Engineer: The target is a TraR/DksA family transcriptional regulator from Streptomyces, and the binder is a nanobody.
Target sequence: MTAASSRTTTFDQQIPDCLSVVGPGWHPLLMRLHDQLLALASDYRIEQLTPRLGGLRIYVADRFDDDGEFDGTWADTAGRLAEAVELEAEKTCETCGSPGRARFHGDQHRTWIKTLCDECKAAGPQSPPGVDAP
Starting binder sequence: QVQLVESGGGSVQAGGSLRLSCAASGYTDSIELTAWFRQAPGKGDERVAVIITRKGRTNYADSVKGRFTISQDNAKNTVYLQMNSLKPEDTALYYCASQPSYYGSDDDINWGQGTQVTVSS

In silico complex, binder last:
């Protein structure tokens, strides 16, 4: 475990405990990943889950057997599942879940990049109504 | 700190090709990912392609899939965007950005100044 040296976006948790790191539009795709990872290992852990340059970066923690041997099958399988979700997030509005693309949030300064649909981008820095989220 | 400098822009006819370069200097070992963006007049910015340095994994906007390829040469600290089958709608200021491996806020983004690509009919 690297919890003692963890950065602010590094988690030693499962996906449901990490959902606040991203907007609600990405929650369904992350919950689908959670179900897939649980089916493979009920005690899986996320090492990192963070938005980056409008995309989503997911690192699933490596696993080792009782003898300390690295589980390469787990790493490959969990990695492919996480990558599929990262690719889906690239075209999913982080706020509402509709089709979207990377946009500058807060406009002209290239300061904040989020994947947003046209409607959520046009709303500006305001959050869209969350009570009607799909 | 990382500094990014783009090059390779220019004018080309539709159907043509260009290769853009994003050369990095400074603390380049810290870079986790590099992305290419474009800004066309009257349109918002679009992230065109991204490459994750350690894994070499790439992702593309739907508008450029099959035509553009992002790649890297880590010995030269340079990320490339090969643009094939160019269309007039690809006309834009192309710029790169990078983010470090340590986890921070969006203010850790290093921006290039951009290189113009103009595609004529």
């Amino acid at each position: 475990m690297t919890a003692a040296s963890s950065r602010t976006t590094t988690f030693d948790q499962q996906i449901p405990d990490c959902l606040s790191v991203v907007g609600p539009g990405w929650h369904p795709l992350l919950m689908r990943l959670h179900d897939q990872l649980l089916a493979l290992a009920s005690d899986y852990r996320i090492e990192q889950l963070t938005p980056r340059l409008g995309g989503l970066r997911i690192y699933v923690a490596d696993r080792f057997d009782d003898d300390g041997e690295f589980d390469g099958t787990w790493a490959d399988t969990a990695g492919r599942l996480a990558e599929a979700v990262e690719l889906e997030a690239e075209k999913t509005c982080e706020t509402c879940g509709s089709p979207g693309r990377a946009r500058f949030h807060g406009d002209q300064h290239r300061t904040w990049i989020k994947t947003l649909c046209d409607e959520c981008k046009a709303a500006g820095p305001q959050s869209p109504p969350g009570v009607d989220a799909p | 700190q990382v500094q990014l400098v783009e090059s390779g822009g220019g004018s080309v006819q539709a159907g043509g090709s260009l290769r853009l370069s994003c050369a990095a200097s400074g603390y380049t070992d810290s870079i986790e990912l590099t992305a290419w963006f474009r800004q066309a007049p009257g349109k918002g910015d679009e992230r065109v392609a991204v490459i994750i340095t350690r894994k070499g994994r790439t992702n593309y906007a739907d508008s450029v899939k099959g035509r553009f390829t992002i790649s890297q040469d880590n010995a030269k600290n340079t990320v490339y965007l090969q643009m094939n089958s160019l269309k007039p709608e690809d006309t834009a200021l192309y710029y790169c950005a990078s983010q470090p491996s340590y986890y921070g806020s969006d203010d850790d983004i290093n921006w290039g100044q951009g290189t113009q690509v103009t595609v004529s009919s």
Every structure here is a computer prediction, and each verdict on binding is scored from those modelled interfaces, not from a measurement.

Engineer: Take the starting design as the parent and count residues sequentially along each chain. The first candidate carries two substitutions, p.Lys55Asp in CDR2 and p.Tyr102Ser in CDR3. The binder's Lys55 lies against target Tyr59, while its Tyr102 only grazes target Arg52. What happens?

Analyst: Predicted binding is stronger, so this candidate becomes the parent. Asp55 has no steady target contact, while Ser102 makes a hydrogen bond to target Arg52 through its backbone. Nearby, the binder's Gln99 now also rests on Arg52. A smaller residue at 102 may let the loop sit closer, but the two changes came together and neither can claim the gain.

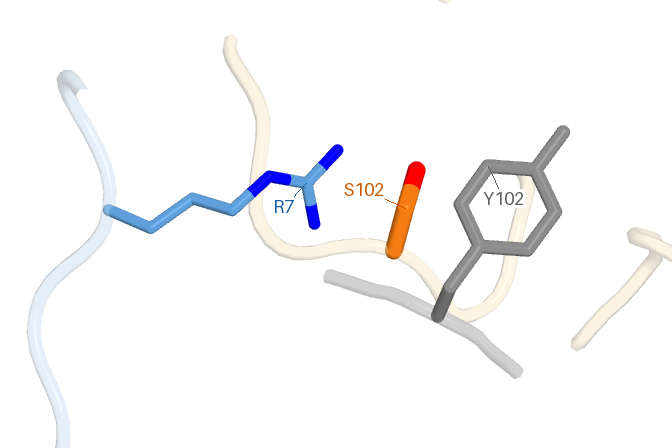
Close-up of p.Tyr102Ser near target Arg7, with the old side chain in gray, the new one in orange and the target's residues in blue. Each close-up shows one of several predicted models, with close polar atoms joined by dashes; the discussion ignores those that don't recur across predictions.

Engineer: Now p.Leu33Asp, in CDR1. The parent's Leu33 sits against target Arg52 and Leu53. Does an acid work there?

Analyst: The modelled interaction gets stronger, and Asp33 is carried forward. It forms a salt bridge with target Arg52, a sensible match of opposite charges that leucine could not offer. The whole pose shifts too, so the credit may be shared: the binder's Arg54 gains a salt bridge with target Glu47 and a hydrogen bond to Gln48, and Val50 reaches Leu53. In exchange, the binder's Glu32 loses its own salt bridge with Arg52.

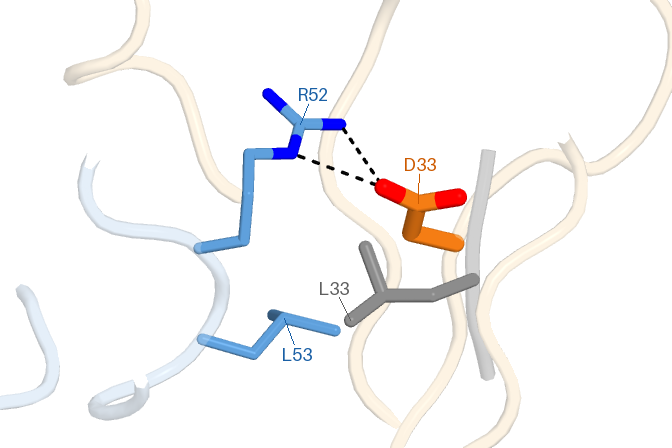
Close-up of p.Leu33Asp with target Arg52 and Leu53.

Engineer: What about p.Gln99Tyr in CDR3? Gln99 rests on target Arg52 and Leu53, its side chain hydrogen-bonds to the backbone of Leu53, and its own backbone hydrogen-bonds to Arg52.

Analyst: With this candidate, predicted binding is weaker, and the parent stays. Tyr99 keeps the packing and the side-chain hydrogen bond, but its backbone bond to Arg52 is gone, as is the one from the neighboring Pro100. Gly104 picks up a backbone bond to Arg52 instead. Perhaps the bulkier ring pushes the loop out of its best position.

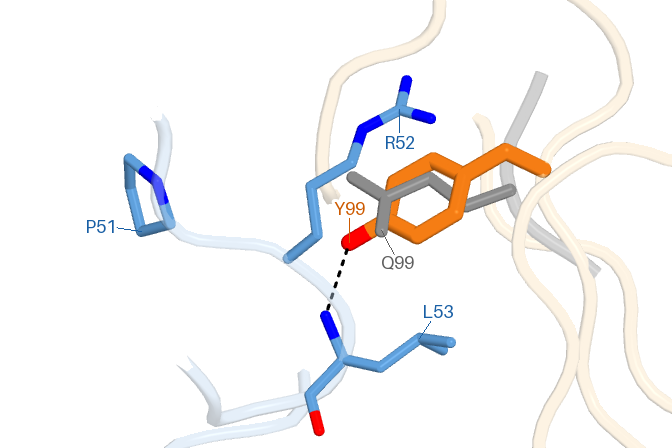
Close-up of p.Gln99Tyr with target Pro51, Arg52 and Leu53.

Engineer: The next candidate pairs p.Asp55Phe in CDR2 with p.Ser102Glu in CDR3. Asp55 now hydrogen-bonds to target Tyr59 and lies against it; the side chain of Ser102 is just within reach of Arg52.

Analyst: The parent is kept, because the modelled interaction gets weaker. Phe55 still stacks up against Tyr59 but, having no polar group on its side chain, cannot replace the hydrogen bond. Glu102 finds no steady partner, and the binder's Arg54 loses its contacts with target Glu47 and Gln48. Which substitution does the damage is unresolved.

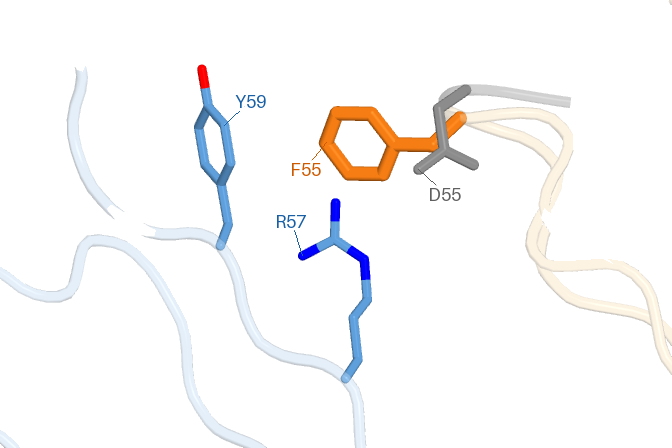
Close-up of p.Asp55Phe with target Arg57 and Tyr59.

Engineer: Try position 102 alone, then: p.Ser102Thr, replacing a serine that only skims target Arg52.

Analyst: Predicted binding is essentially unchanged, so the parent remains. Thr102 has no steady target contact. Since serine's was marginal, there was probably little to lose.

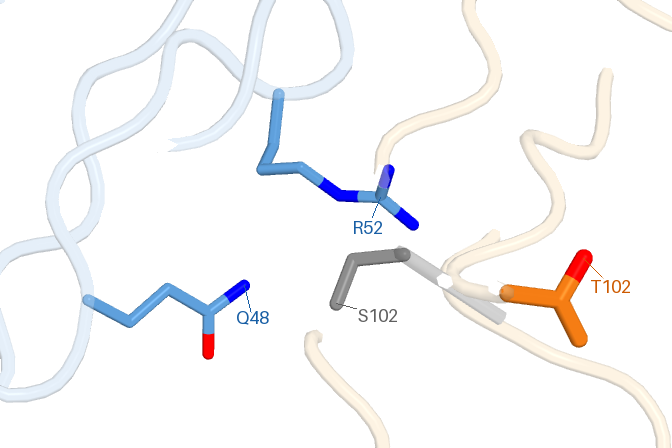
Close-up of p.Ser102Thr with target Gln48 and Arg52.

Engineer: Another pair: p.Thr34Ile in CDR1 and p.Gly104Asp in CDR3. Thr34 has a marginal contact with target Leu53, and Gly104 has no steady contact at all.

Analyst: This one is predicted to bind more weakly than the parent, which stays. Ile34 touches Leu53 as lightly as threonine did. Asp104 does reach target Arg7, and Asp33 gains contact with Leu53 as Val50 loses it. These contacts don't explain the drop, and the pair can't be separated.

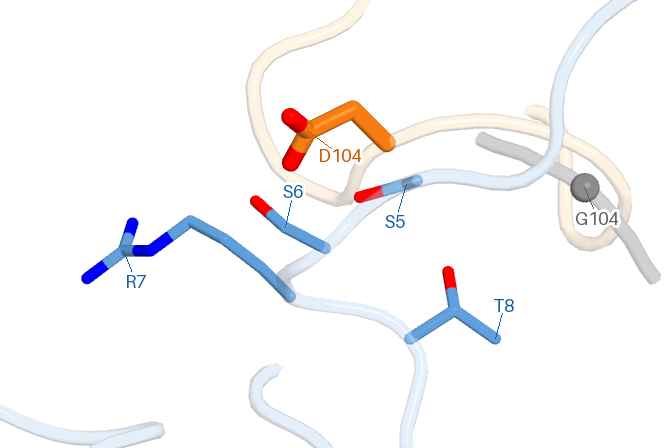
Close-up of p.Gly104Asp with target Ser5, Ser6, Arg7 and Thr8, the old binder laid onto the new pose.

Engineer: Position 104 again, by itself and much larger: p.Gly104Tyr. The glycine still has no steady partner.

Analyst: No real change in the modelled interaction, and the parent is kept. Tyr104 merely brushes target Arg52, so its added bulk appears to find no useful surface. The binder's Asp55 gains a salt bridge with target Arg57, yet the prediction does not improve.

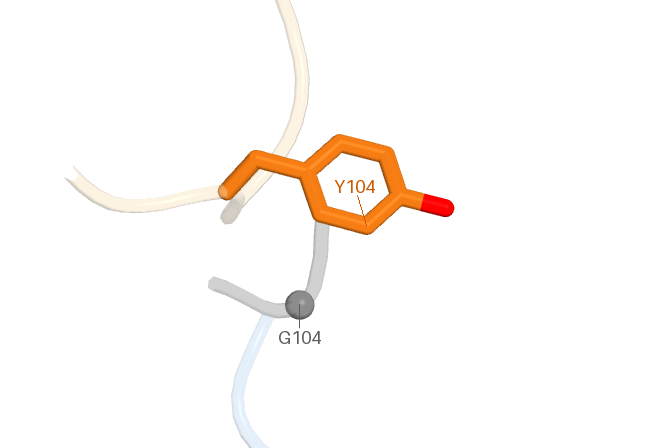
Close-up of p.Gly104Tyr, the old binder laid onto the new pose, with no target residue close enough to be drawn.

Engineer: Here is p.Ala35Arg in CDR1 together with p.Ser102Glu in CDR3. Ala35 skims target Leu53, and Ser102 skims Arg52. Does a long, charged side chain help at 35?

Analyst: Not in this combination: predicted binding is weaker and the parent holds. Arg35 is busy, with a hydrogen bond to the backbone of Leu53 and a salt bridge with target Glu90, but it also sits near target Arg57, a like charge. Meanwhile the binder's Arg47 loses its own hydrogen bond to the Leu53 backbone. The new arginine may largely duplicate what Arg47 already did. Glu102 still has only a marginal contact, and its share of the loss is unknown.

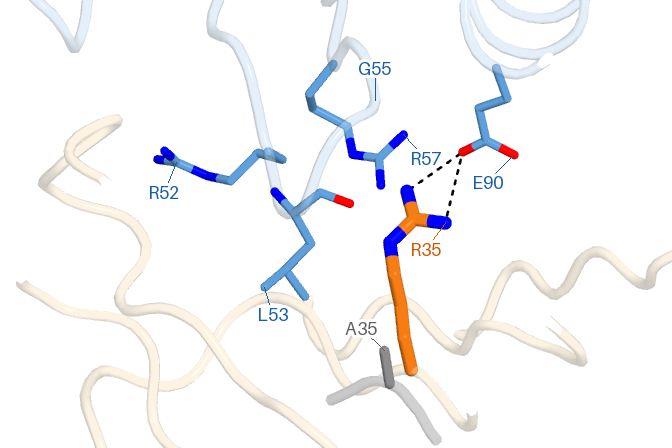
Close-up of p.Ala35Arg with target Arg52, Leu53, Gly55, Arg57 and Glu90.

Engineer: And p.Thr34Asp alone, in CDR1, where threonine grazes target Leu53?

Analyst: Predicted binding stays about level, so the parent does too. Asp34 grazes Leu53 in the same way, and Val50 loses its packing there. The side chain at 34 seems too peripheral for its charge to matter much.

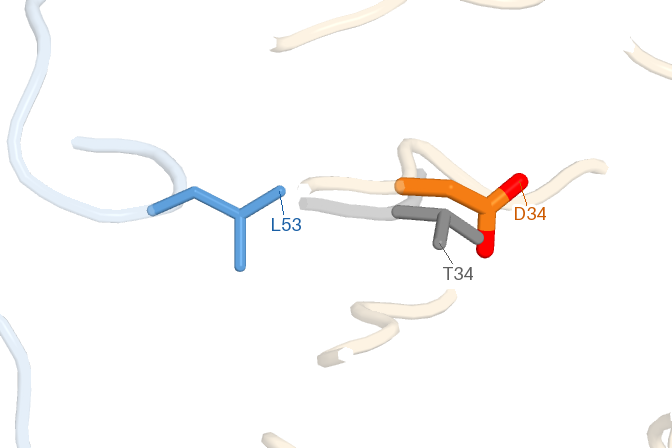
Close-up of p.Thr34Asp with target Leu53.

Engineer: Back to CDR3 with p.Gly104Asn, a polar but uncharged residue in place of a glycine without steady contacts.

Analyst: The modelled interaction is again much the same, and the parent stands. Asn104 comes only to the edge of target Arg7 and Thr8, probably too lightly to add anything.

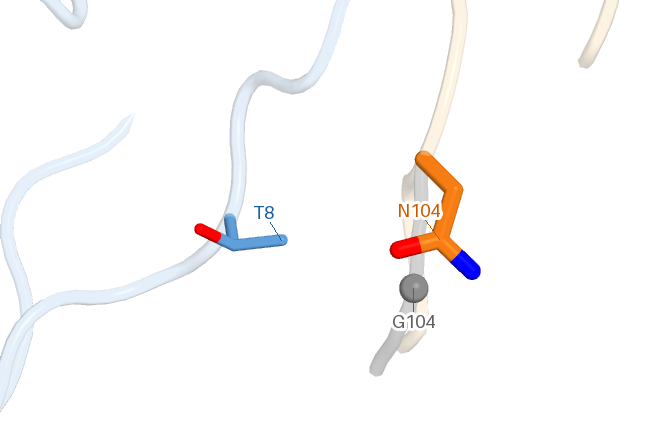
Close-up of p.Gly104Asn with target Thr8, the old binder laid onto the new pose.

Engineer: What if position 102 loses its side chain altogether, with p.Ser102Gly? Serine's contact with target Arg52 is slight.

Analyst: Predicted binding holds steady, and the parent is retained. Gly102 makes no steady contact, although the binder's Asp62 gains a salt bridge with target Lys91. Like the threonine result, this suggests that the serine side chain contributes little.

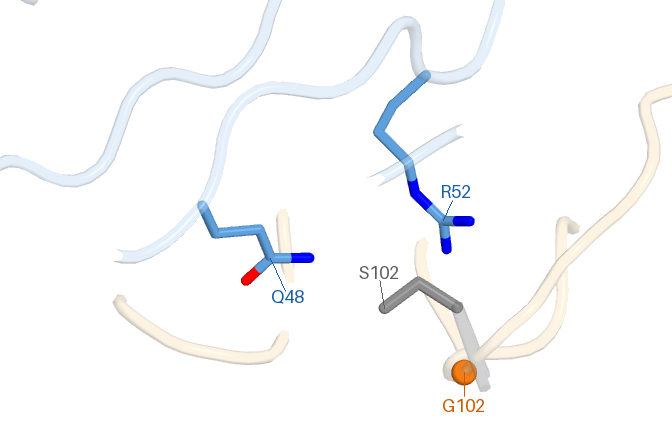
Close-up of p.Ser102Gly with target Gln48 and Arg52.

Engineer: Now a conservative change in CDR2: p.Arg57Lys. The binder's Arg57 forms salt bridges with target Glu83 and Glu86 and lies against Glu83.

Analyst: Predicted binding is stronger, and Lys57 enters the parent. The positive charge survives, and so does the salt bridge with Glu83, but the one with Glu86 disappears, as does Ile109's packing on target Ile113. The contacts therefore show why lysine is tolerated, not why it does better.

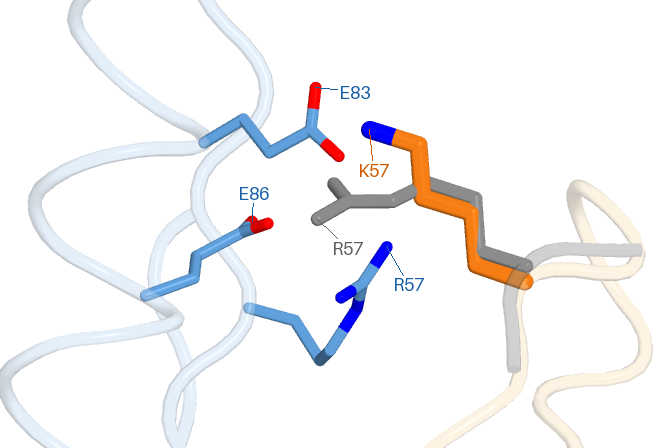
Close-up of p.Arg57Lys with target Arg57, Glu83 and Glu86.

Engineer: Return to CDR1 with p.Asp33Tyr. Asp33 holds the salt bridge with target Arg52; tyrosine would offer a broad aromatic face.

Analyst: The modelled interaction gets much weaker, so the parent keeps Asp33. Tyr33 spreads over target Arg52, Leu53 and Arg57, but the pose shifts and Arg54 loses its hydrogen bond to Gln48. A neutral ring cannot replace the acid's charge pairing with Arg52, which is the likeliest reason, though the shift may contribute.

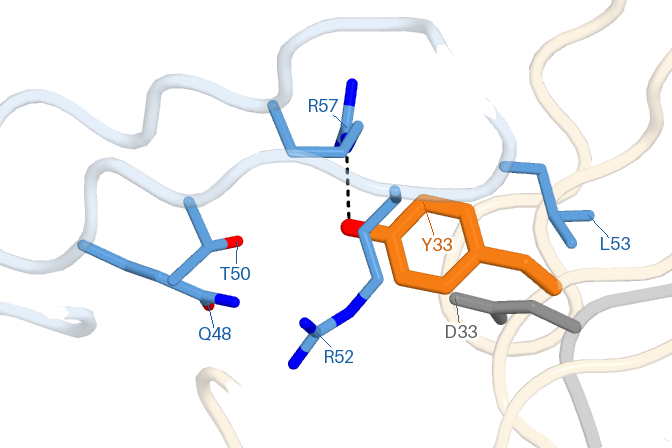
Close-up of p.Asp33Tyr with target Gln48, Thr50, Arg52, Leu53 and Arg57.

Engineer: Consider p.Arg54Ser in CDR2 with p.Gly104Ser in CDR3. Arg54 has a salt bridge with target Glu47, a hydrogen bond to Gln48 and packing on Tyr59. Gly104 skims Ser5, Arg7 and Thr8.

Analyst: Predicted binding is weaker, and the parent remains. Ser54 just brushes Tyr59, and Ser104 just brushes Arg52. Serine is short and uncharged, so losing the pairing with Glu47 is a plausible cause, but this candidate alone cannot clear Ser104 of blame.

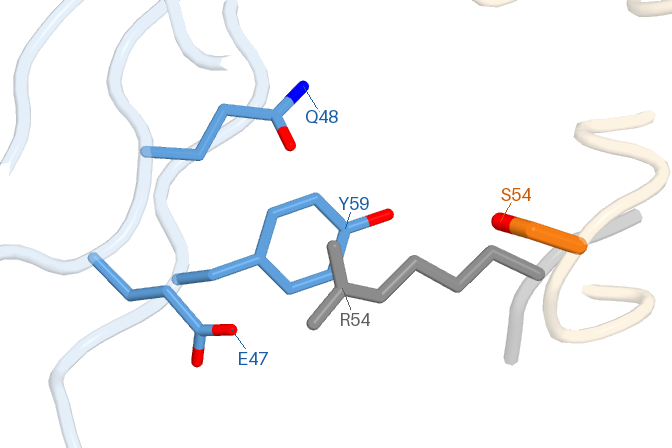
Close-up of p.Arg54Ser with target Glu47, Gln48 and Tyr59.

Engineer: Does p.Arg54Val, on its own, separate the two? It removes the same arginine contacts.

Analyst: It helps. The modelled interaction gets weaker here too, with position 104 untouched, and the parent is kept. Val54 only brushes Tyr59, and Asp55 loses its packing on that tyrosine, as it did with Ser54. Valine has no charge to offer Glu47, so Arg54 itself appears to matter.

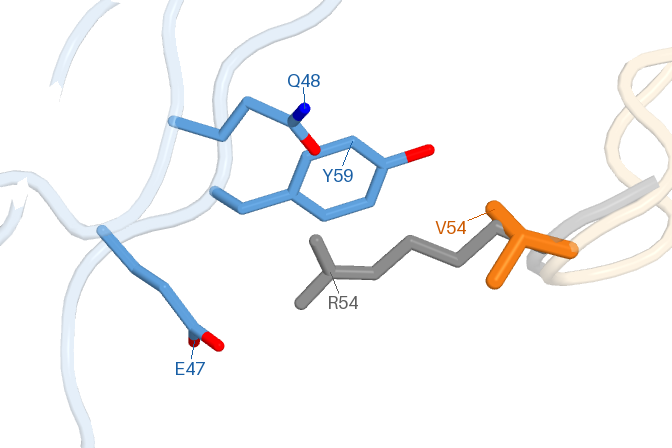
Close-up of p.Arg54Val with target Glu47, Gln48 and Tyr59.

Engineer: Which design stands at the end?

Analyst: The parent that gained p.Arg57Lys. It also carries p.Lys55Asp, p.Tyr102Ser and p.Leu33Asp, and its predicted binding is much stronger than the starting design's.
Final binder sequence: QVQLVESGGGSVQAGGSLRLSCAASGYTDSIEDTAWFRQAPGKGDERVAVIITRDGKTNYADSVKGRFTISQDNAKNTVYLQMNSLKPEDTALYYCASQPSSYGSDDDINWGQGTQVTVSS

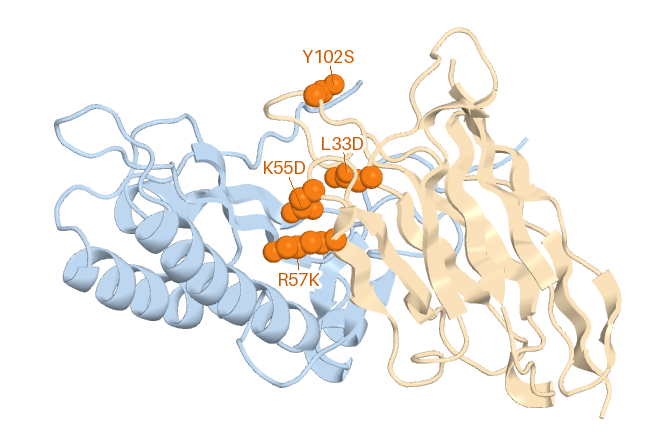
The whole final complex, with the target in pale blue, the binder in pale orange and the side chains that differ from the start as orange spheres.

Engineer: So what does this target want from a binder?

Analyst: The predictions favor matching its charges. Position 33 wants an acid facing target Arg52: aspartate does better than leucine and far better than tyrosine. Position 54 wants arginine, which reaches Glu47 and Gln48; serine and valine both do worse. Position 57 wants a positive charge near Glu83, with lysine preferred over arginine for reasons the contacts leave open.

Around Arg52 and Leu53, position 99 favors glutamine over tyrosine. Aspartate at 55 contacts Tyr59 in the final model, but its changes always came with others, so its value is less certain. Framework residues Phe37 and Trp111, against target Phe104 and Ile113, and Arg47, paired with Glu90, also carry the modelled interface, though none was varied.

Positions 102 and 104 look forgiving: serine, threonine and glycine are nearly equivalent at 102, as are glycine, tyrosine and asparagine at 104. Position 34 accepts aspartate. What to avoid is giving up the charges at 33 and 54, or expecting size alone to help. Be wary of glutamate at 102, which appears in two weaker pairs, and of arginine at 35, but neither was tested alone.